Designing a minibinder against the inorganic pyrophosphatase Ppa

Our target is Ppa from Desulfatitalea: MSTSLLIKDTVHMEIQTFQRPADMRRLKENHVAFSGSPRQHWTDPAKVILVADPYSRSTFYYEFRIADIAFVQDLPNIVSPDEEVIPMVRVWVKKRSLALRCTPFIVEETV

Our starting binder has 87 residues: SIHKKVEELKNWLIEEIKKAKSKKDYEKLAEEYRKRFNKIISELGELARDYLETVFRLVFRGSEIKKDSLINYIETLFEEVFDLIDN

The predicted pose of the binder on its target:
Amino acid sequence: MSTSLLIKDTVHMEIQTFQRPADMRRLKENHVAFSGSPRQHWTDPAKVILVADPYSRSTFYYEFRIADIAFVQDLPNIVSPDEEVIPMVRVWVKKRSLALRCTPFIVEETV
Amino acid sequence: SIHKKVEELKNWLIEEIKKAKSKKDYEKLAEEYRKRFNKIISELGELARDYLETVFRLVFRGSEIKKDSLINYIETLFEEVFDLIDN
């Protein structure tokens, strides 16, 4: 927690990929897919942050337990005109697991 | 059906992105997208709304993303929405 709570400053995380399940229909039956850029959780190595809009400083993000992710697909990177590359994945998260959707904001004084 | 409405929204948006050139083009397109999305929002669950709101944000900043990358990721987000609607 010491360096930054802002989404833009989070560190990319490579989620360990599993081999593709033999039956994608069974995967879809019991899981929900989420796409975004994976980032390290600030304090808990058992969790991952998934940012759907990697360009925003304060948009919402998902917080998943890694144990609830059954499969991770690499997606094509998002590339800026400046050739900056943002890694993207699709994670398959177990239905009925507990996850967070968080919307951070910056507390500022009003004028 | 809601699936058909979302598919029409996707197809329209993708074709308009191909035409967009300037920052103002993308900002105007994002505004029009939001109007169309608002017409169907009541038929969508919370997660589907999250995906389509993310689409809005990406289109608004579309000039900051290579066009092919933008289109590909938007198509991915719509795929997630179709999975939610169909399941």
């Amino acid at each position: 927690m010491s360096t930054s709570l802002l989404i833009k400053d989070t560190v990319h995380m490579e989620i360990q990929t599993f081999q593709r399940p033999a039956d994608m229909r069974r995967l879809k039956e019991n899981h929900v897919a989420f796409s975004g850029s994976p980032r390290q959780h600030w304090t808990d190595p058992a969790k991952v942050i998934l940012v759907a809009d990697p360009y925003s400083r304060s948009t919402f993000y998902y917080e998943f337990r890694i144990a609830d992710i059954a499969f991770v697909q690499d997606l094509p990177n998002i590339v800026s005109p400046d050739e900056e590359v943002i890694p993207m994945v699709r994670v398959w998260v177990k239905k009925r697991s507990l996850a967070l959707r968080c919307t951070p904001f910056i507390v500022e004084e009003t004028v | 059906s809601i699936h058909k409405k979302v598919e029409e929204l996707k197809n329209w948006l993708i074709e308009e992105i191909k035409k967009a050139k300037s920052k103002k083009d993308y900002e105007k397109l994002a505004e029009e997208y939001r109007k169309r999305f608002n017409k169907i929002i009541s038929e969508l669950g919370e997660l589907a709304r999250d995906y389509l709101e993310t689409v809005f944000r990406l289109v608004f900043r579309g000039s900051e993303i290579k066009k092919d990358s933008l289109i590909n990721y938007i198509e991915t987000l719509f795929e997630e929405v179709f999975d939610l609607i169909d399941n």

The site is built mostly from the target's strands and loops. It offers nonpolar side chains such as Phe34, Ile78 and Met88, accessible backbone at Ala33, Ser35, Ala52 and Val79, and positive charges at Lys28, Arg90 and Arg101.

The binder meets it with helices 3 and 4 and the loop between them. On helix 3, Glu46 and Asp50 pair with target Arg101, while Leu47 and Tyr51 lie against target Phe34. In the loop, Ile65 rests on target Tyr55, and Lys66 runs alongside target Val79. On helix 4, Tyr73 covers target Ile78 and Met88, and Glu80 pairs with target Arg90.

Each round makes one or more replacements in the best design so far and is judged against it. Nothing here is measured: structures and outcomes alike are computed predictions.

1. We begin with Leu47Met, which is predicted to weaken binding. The leucine, on helix 3, sits against target Phe34; with methionine, the binder cannot be placed reliably, so we have no new contacts to inspect. Perhaps a branched side chain fits this aromatic surface better than a longer, more flexible one. We keep the leucine.

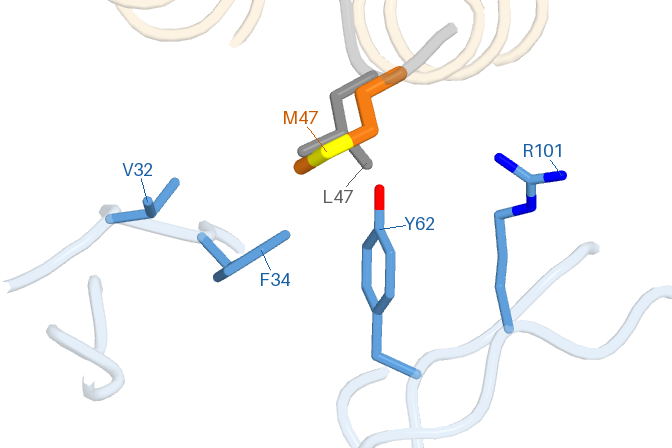
Leu47Met with target Val32, Phe34, Tyr62 and Arg101, showing the old side chain in gray, the new one in orange and the target's residues in blue. Throughout, dashed lines are the polar contacts of just the one model drawn; the text follows the consensus of the predictions, so the two can differ.

2. Glu46Arg ranks about the same as the starting design. This reverses a charge on helix 3, so a salt bridge to target Arg101 gives way to positive charges side by side. We might expect a penalty, and the contacts don't explain its absence, although binder Asp50 may be partner enough for that arginine. Glu46 stays.

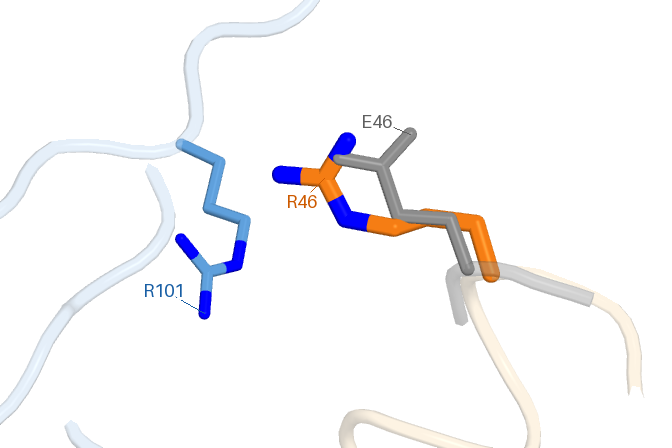
Glu46Arg beside target Arg101.

3. Glu64Leu + Lys66Trp is expected to enhance affinity. Position 64, at the end of helix 3, only grazes target Tyr55, Ser80 and Pro81 with either residue. In the loop, tryptophan keeps the backbone hydrogen bond to target Val79, gives up the lysine's salt bridge to target Glu83, and extends its packing to target Ser80 and Pro81. Binder Arg61 also loses its hydrogen bond to the backbone of target Tyr55. The broader packing is a tempting explanation, but either replacement could be responsible. We carry both forward.

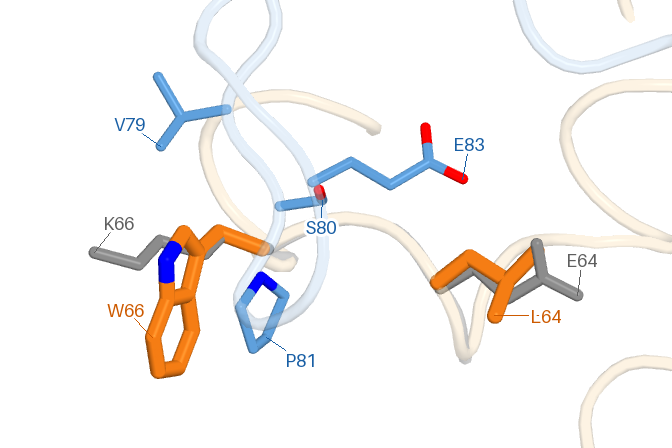
Glu64Leu + Lys66Trp with target Val79, Ser80, Pro81 and Glu83.

4. With Phe56Gln, predicted binding is essentially unchanged. Although this position is on helix 3, neither side chain makes lasting contact with the target. Its neighbour, binder Arg57, now leans on target Thr59, to no evident benefit, and we leave the replacement behind.

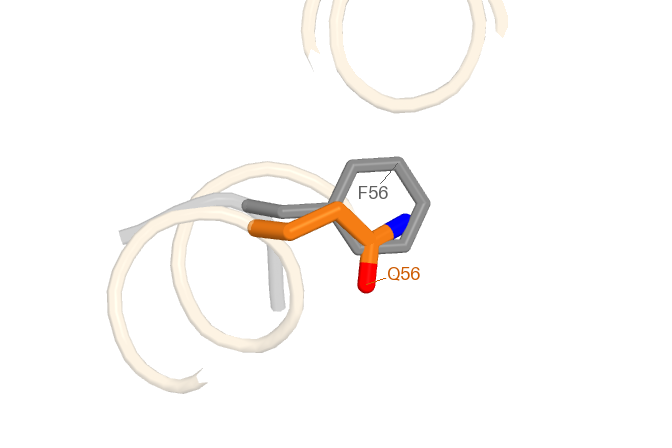
Phe56Gln, with no target residue near enough to draw.

5. Leu47Tyr + Asp50Gly + Glu80Tyr is predicted to destabilize the complex severely. On helix 3, Leu47 had covered target Phe34, and Asp50 had engaged target Phe60, Tyr62 and Arg101. On helix 4, Glu80 had bonded to target Ser35 and Arg90. The variant has no dependable binding arrangement. Removing acids that face arginines probably hurts, and glycine tends to loosen a helix, but we cannot divide up the blame. All three are discarded.

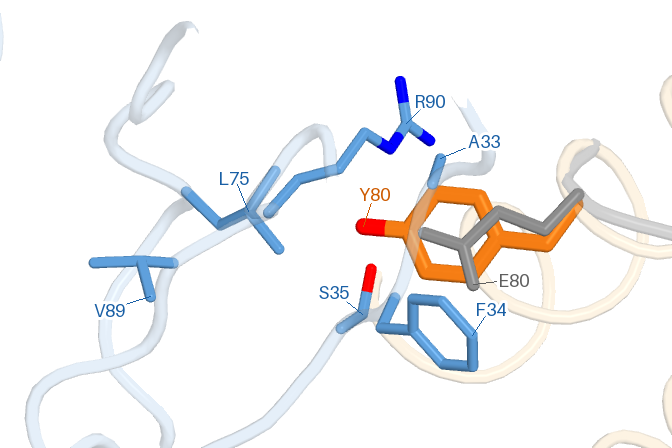
Glu80Tyr, laid onto the earlier design's pose, with target Ala33, Phe34, Ser35 and Arg90 among the residues drawn.

6. Next comes Ile65Val + Leu77Ala, which ranks far lower. Ile65 had packed from the loop onto target Tyr55, while Leu77, on helix 4, had only brushed target Ser35. With both shortened, the binder's placement becomes uncertain. The cause could be lost packing against the tyrosine, lost support within the binder, or both. We retain the larger residues.

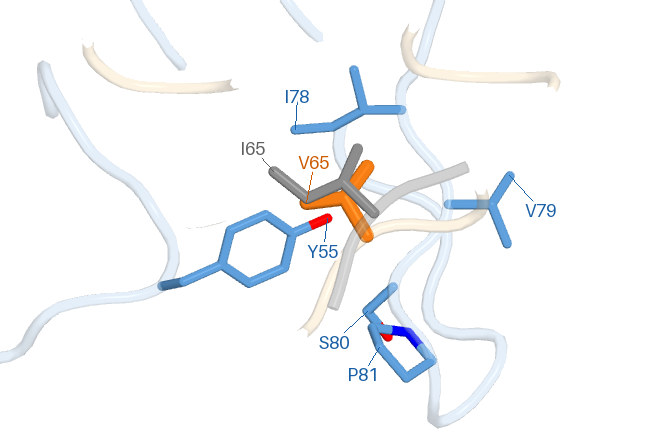
Ile65Val with target Tyr55, Ile78, Val79, Ser80 and Pro81.

7. Ser22Thr makes no appreciable difference to the ranking. It adds a methyl group in a binder loop where neither residue engages the target, so there is little reason for the interface to respond. Serine remains.

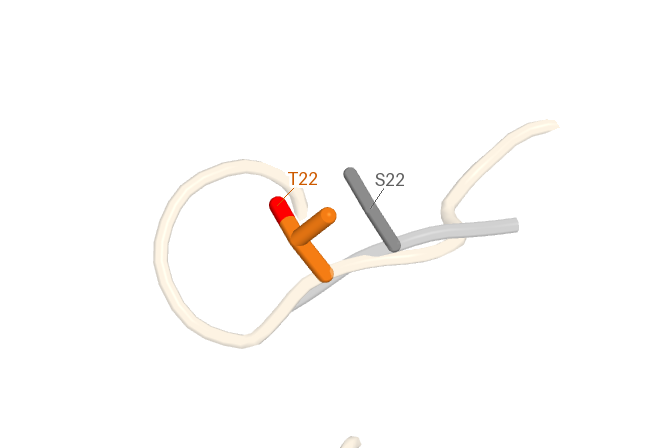
Ser22Thr, with no target residue within drawing range.

8. Leu84Phe is predicted to strengthen binding. Near the end of helix 4, leucine scarcely reaches target Val32, whereas the larger ring packs against target Val32 and Phe34, which plausibly accounts for the gain. There are shifts elsewhere too: binder Tyr51 moves its hydrogen bond from the backbone of target Ala33 to that of Ser35 and gains packing on target Phe34 and Tyr62, while binder Asp83 loses a salt bridge to target Lys28. Phe84 joins the best design so far.

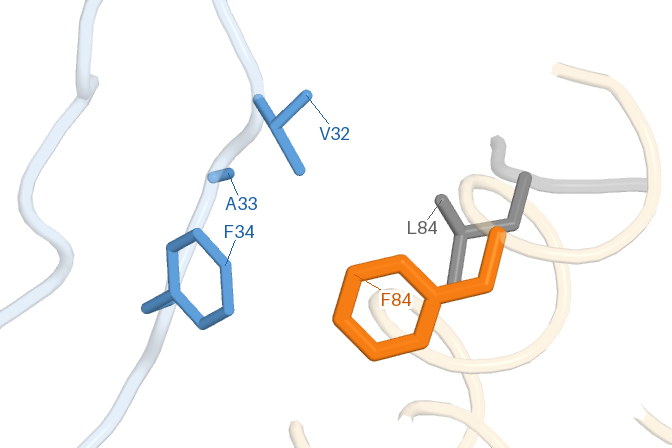
Leu84Phe with target Val32, Ala33 and Phe34.

9. Tyr51Lys is expected to enhance affinity greatly. On helix 3, the tyrosine had lain against target Phe34, Ala52 and Tyr62 and bonded to the backbone of target Ser35. Lysine simply donates a hydrogen bond to the backbone of target Ala33.

Now look at helix 4: binder Tyr73 and Glu80 gain hydrogen bonds to the backbone of target Ser35, and the backbone of binder Thr76 bonds to target Arg90. In exchange, binder Asp50 loses its bond to target Tyr62, and binder Thr54 and Arg61 let go of target Asp53. One reading is that removing the ring lets helix 4 settle more favorably against the target strand. We keep Lys51.

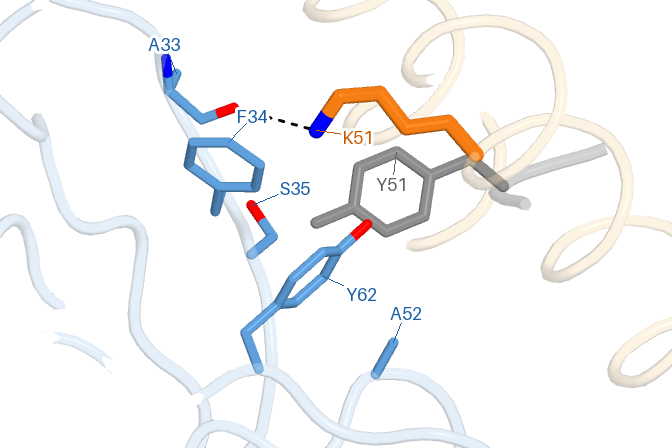
Tyr51Lys with target Ala33, Phe34, Ser35, Ala52 and Tyr62.

10. Lys39Glu + Trp66Lys + Phe84Leu ranks higher. Position 39, on helix 2, stays out of contact. Restoring Lys66 gives up the tryptophan's contacts with target Ser80 and Pro81 but preserves the backbone bond and packing at target Val79. Phe84 has by now lost steady contact, so returning to a leucine that skims target Val32 probably costs little. Elsewhere, binder Ser69 gains packing on target Ile78, and binder Asp50 loses it on target Phe60. These contacts don't clearly explain the improvement, and all three replacements go forward together.

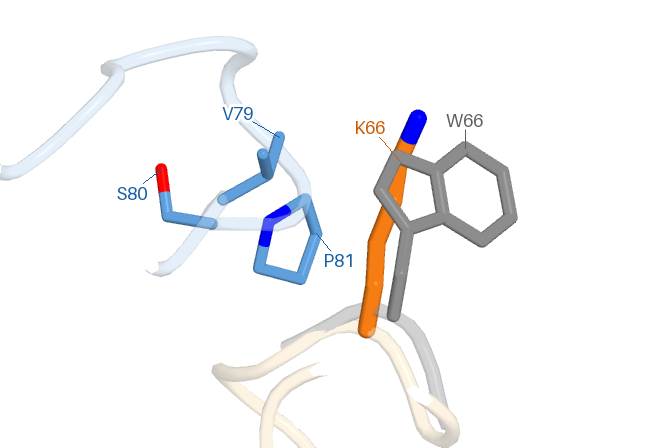
Trp66Lys with target Val79, Ser80 and Pro81.

11. Thr54Tyr + Ser69Val is predicted to weaken binding sharply. On helix 3, threonine had only packed against target Ala52, while tyrosine packs against target Ala52 and Asp53 and bonds to their backbones. On helix 4, however, valine cannot make the serine's hydrogen bond to the backbone of target Val79, and it hardly reaches target Ile78. Binder Lys66 also loses its hold on target Val79, and binder Tyr73 its bond to target Ser35. Either the added bulk or the missing hydroxyl could be unseating this region, and we take neither replacement.

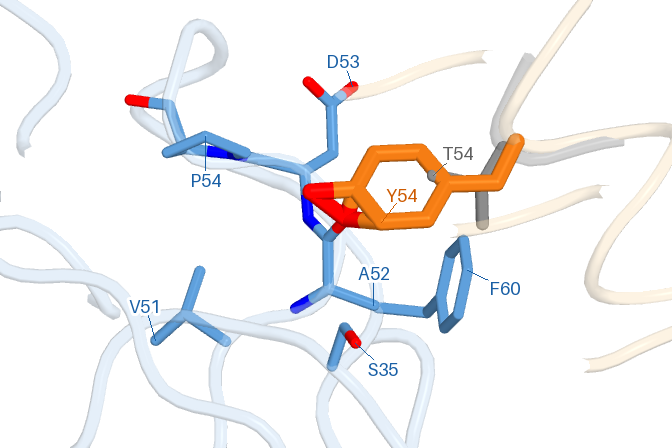
Thr54Tyr with nearby target residues, including Ser35, Ala52, Asp53 and Phe60.

12. For His3Arg + Phe60Tyr, expected affinity holds steady. These binder positions, on helices 1 and 3, have no persistent target contact before or after. Binder Asp50 regains its packing on the target's own Phe60, with no clear effect, and the pair is not adopted.

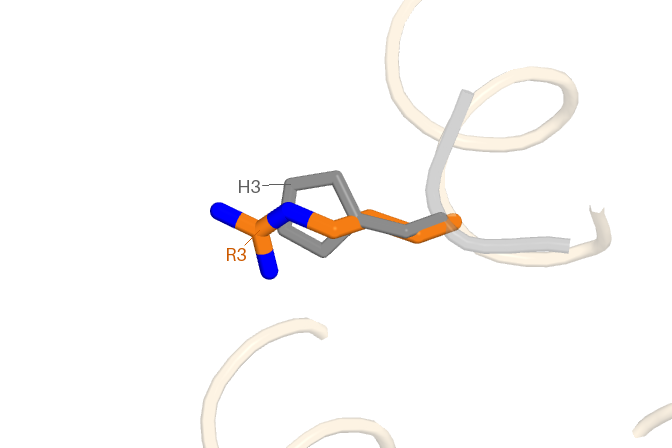
His3Arg, with no target residue close enough to appear.

13. Tyr73Leu is expected to reduce affinity. From helix 4, leucine still packs against target Ile78 and Met88, but it has no hydroxyl to bond with the backbones of target Ser35 and Ala52. Those bonds seem to be worth more than the new contact between binder Leu58 and target Asp53. Tyrosine keeps its place.

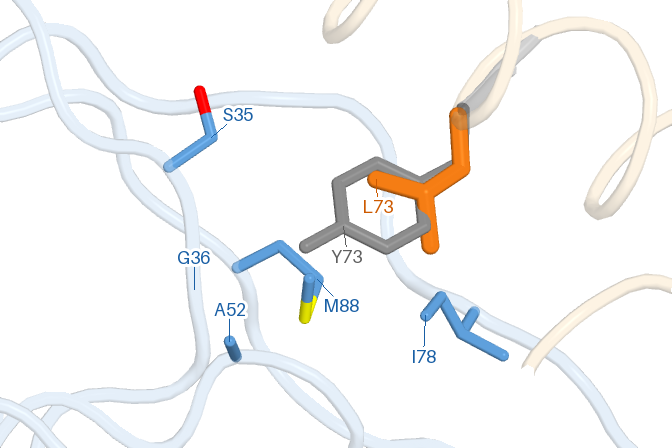
Tyr73Leu with target Ser35, Gly36, Ala52, Ile78 and Met88.

14. Ile2Leu + Ala48Glu + Lys51Tyr ranks much lower. Positions 2 and 48, on helices 1 and 3, stay clear of the target. Tyr51 keeps the bond to the backbone of target Ala33 and adds packing on target Phe34, and binder Asp50, Arg57 and Ile65 gain contacts too. Yet on helix 4, Thr76 loses its backbone bond to target Arg90, and Glu80 comes off target Phe34. Round 9 makes the tyrosine our main suspect, though its companions may contribute. Nothing is carried forward.

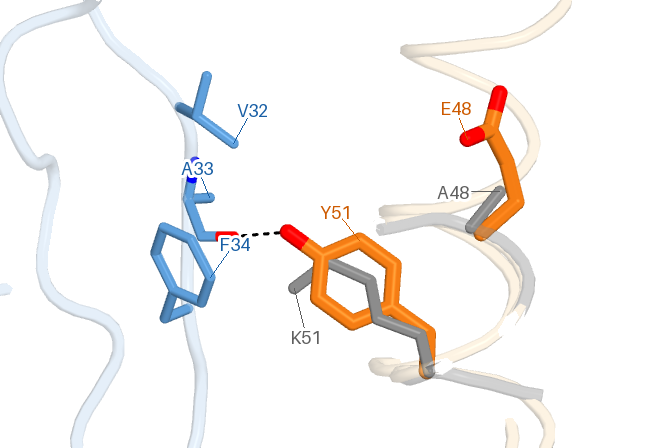
Ala48Glu + Lys51Tyr with target Val32, Ala33 and Phe34.

15. Lys10Glu leaves the predicted stability of the complex about where it was. The charge reversal is on helix 1, where neither residue has a steady partner on the target. We stay with lysine.

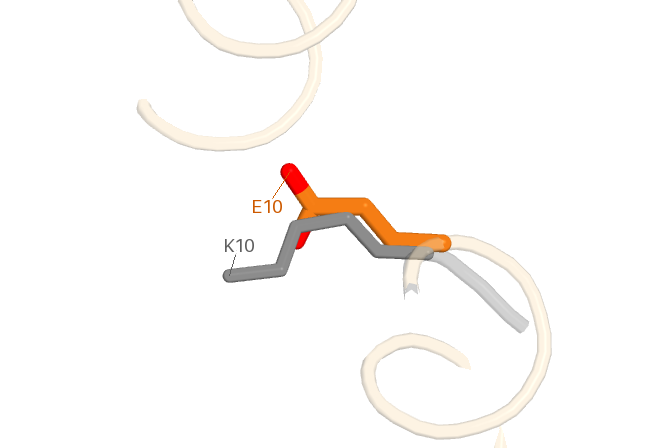
Lys10Glu, with no target residue near enough to show.

16. Leu58Phe + Tyr73His ranks level with the best design so far. Histidine still touches target Ile78 but loses the tyrosine's packing on target Met88 and its bonds to the target backbone. On helix 3, phenylalanine packs against target Asp53 and Ile78, where leucine had only grazed the aspartate. Binder Arg57 gains a salt bridge to target Asp53, binder Ile65 takes over from Ser69 against target Ile78, and that serine bonds to the backbone of target Asn77. These gains may offset the losses at position 73, but neither replacement is tested alone, and neither is kept.

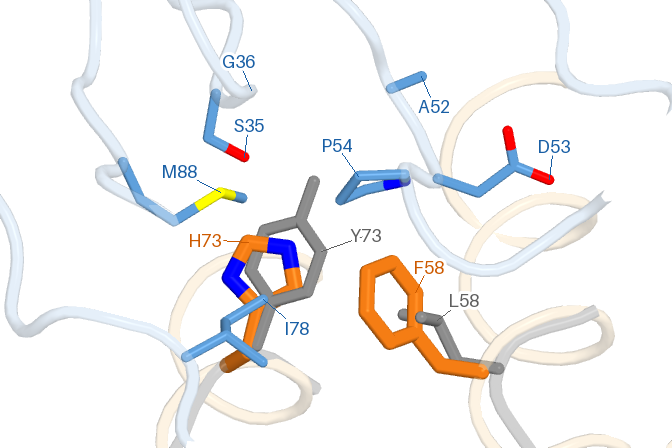
Leu58Phe + Tyr73His with target residues including Ser35, Ala52, Asp53, Ile78 and Met88.

17. His3Arg, on its own, has no clear effect on predicted binding. As in round 12, this helix 1 position does not engage the target with either side chain, so histidine stays.

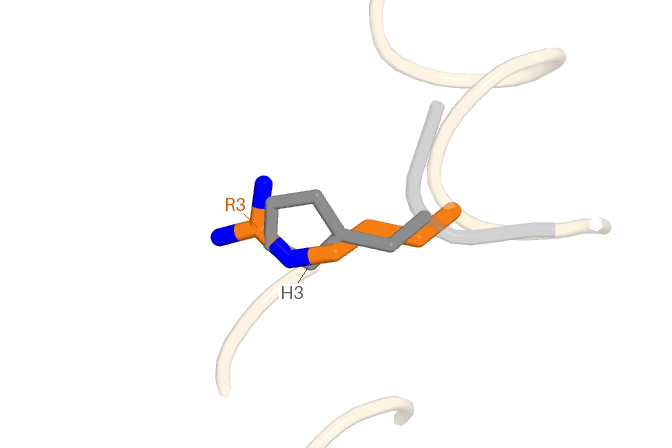
His3Arg, with the target too distant to draw.

18. Lys51Tyr + Leu64Glu + Leu84Gln is predicted to destabilize the complex substantially. The direct contacts look unchanged: position 51 bonds to the backbone of target Ala33, and positions 64 and 84 remain at the fringe. But although binder Asp50 and Glu80 gain some packing, helix 4 loses the links from its Tyr73, Thr76 and Asp83 to target Ser35, Arg90 and Lys28, respectively. Again tyrosine at 51 accompanies lost bonds along helix 4, though making two leucines polar may also matter. We set the variant aside.

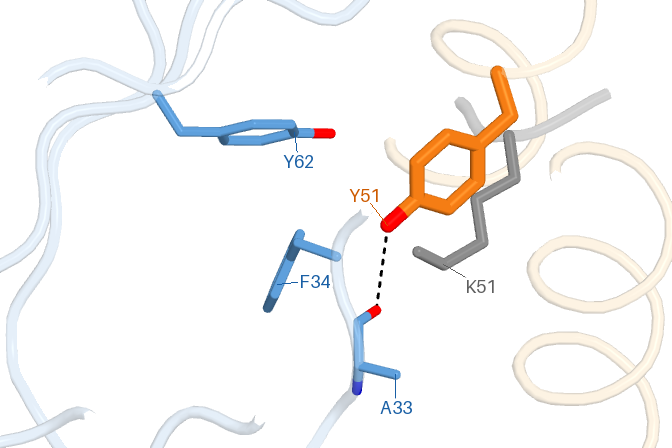
Lys51Tyr with target Ala33, Phe34 and Tyr62.

The best design overall is the one from round 10: SIHKKVEELKNWLIEEIKKAKSKKDYEKLAEEYRKRFNEIISELGELARDKLETVFRLVFRGSLIKKDSLINYIETLFEEVFDLIDN

It differs from the start by Lys39Glu + Tyr51Lys + Glu64Leu and ranks far higher, with a confidently predicted interface. Of these replacements, only Tyr51Lys is tested alone.

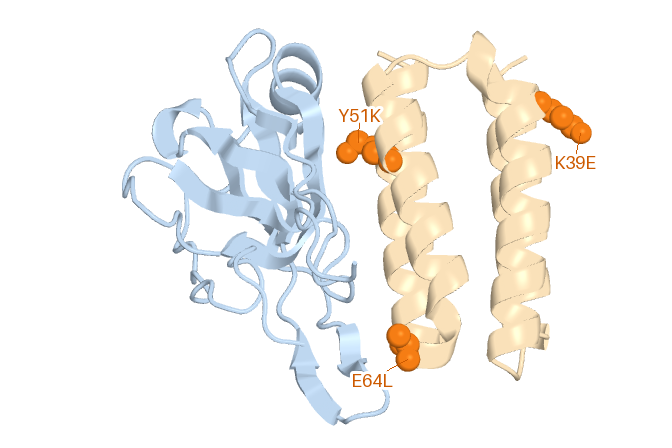
The final complex, with the target in pale blue, the binder in pale orange and the side chains that differ from the start as orange spheres.

So what does this target want? On binder helix 3, the predictions favor leucine at 47 against target Phe34 and, most clearly, lysine over tyrosine at 51, bonding to the backbone of target Ala33. Around the loop, the favored design has nonpolar Ile65 on target Tyr55, while the backbone of position 66 and the small, polar Ser69 hold target Val79; lysine and tryptophan both serve at 66. On helix 4, the predictions prefer tyrosine to leucine at 73, apparently because it combines packing with bonds to the target backbone, although histidine is tolerated alongside binder Phe58.

Acidic side chains meet the target's positive charges: binder Glu46 and Asp50 face target Arg101, binder Glu79 and Glu80 face target Arg90, and binder Asp83 faces target Lys28. Of these, Glu46 appears dispensable.

The predictions argue against methionine at binder position 47. With less certainty about the individual culprits, they also disfavor removing the acids at 50 and 80 while enlarging 47, trimming 65 and 77 together, and pairing a bulky 54 with a nonpolar 69. Above all, they favor keeping the binder's loop and helix 4 hydrogen-bonded to the target, even at the price of some packing on helix 3.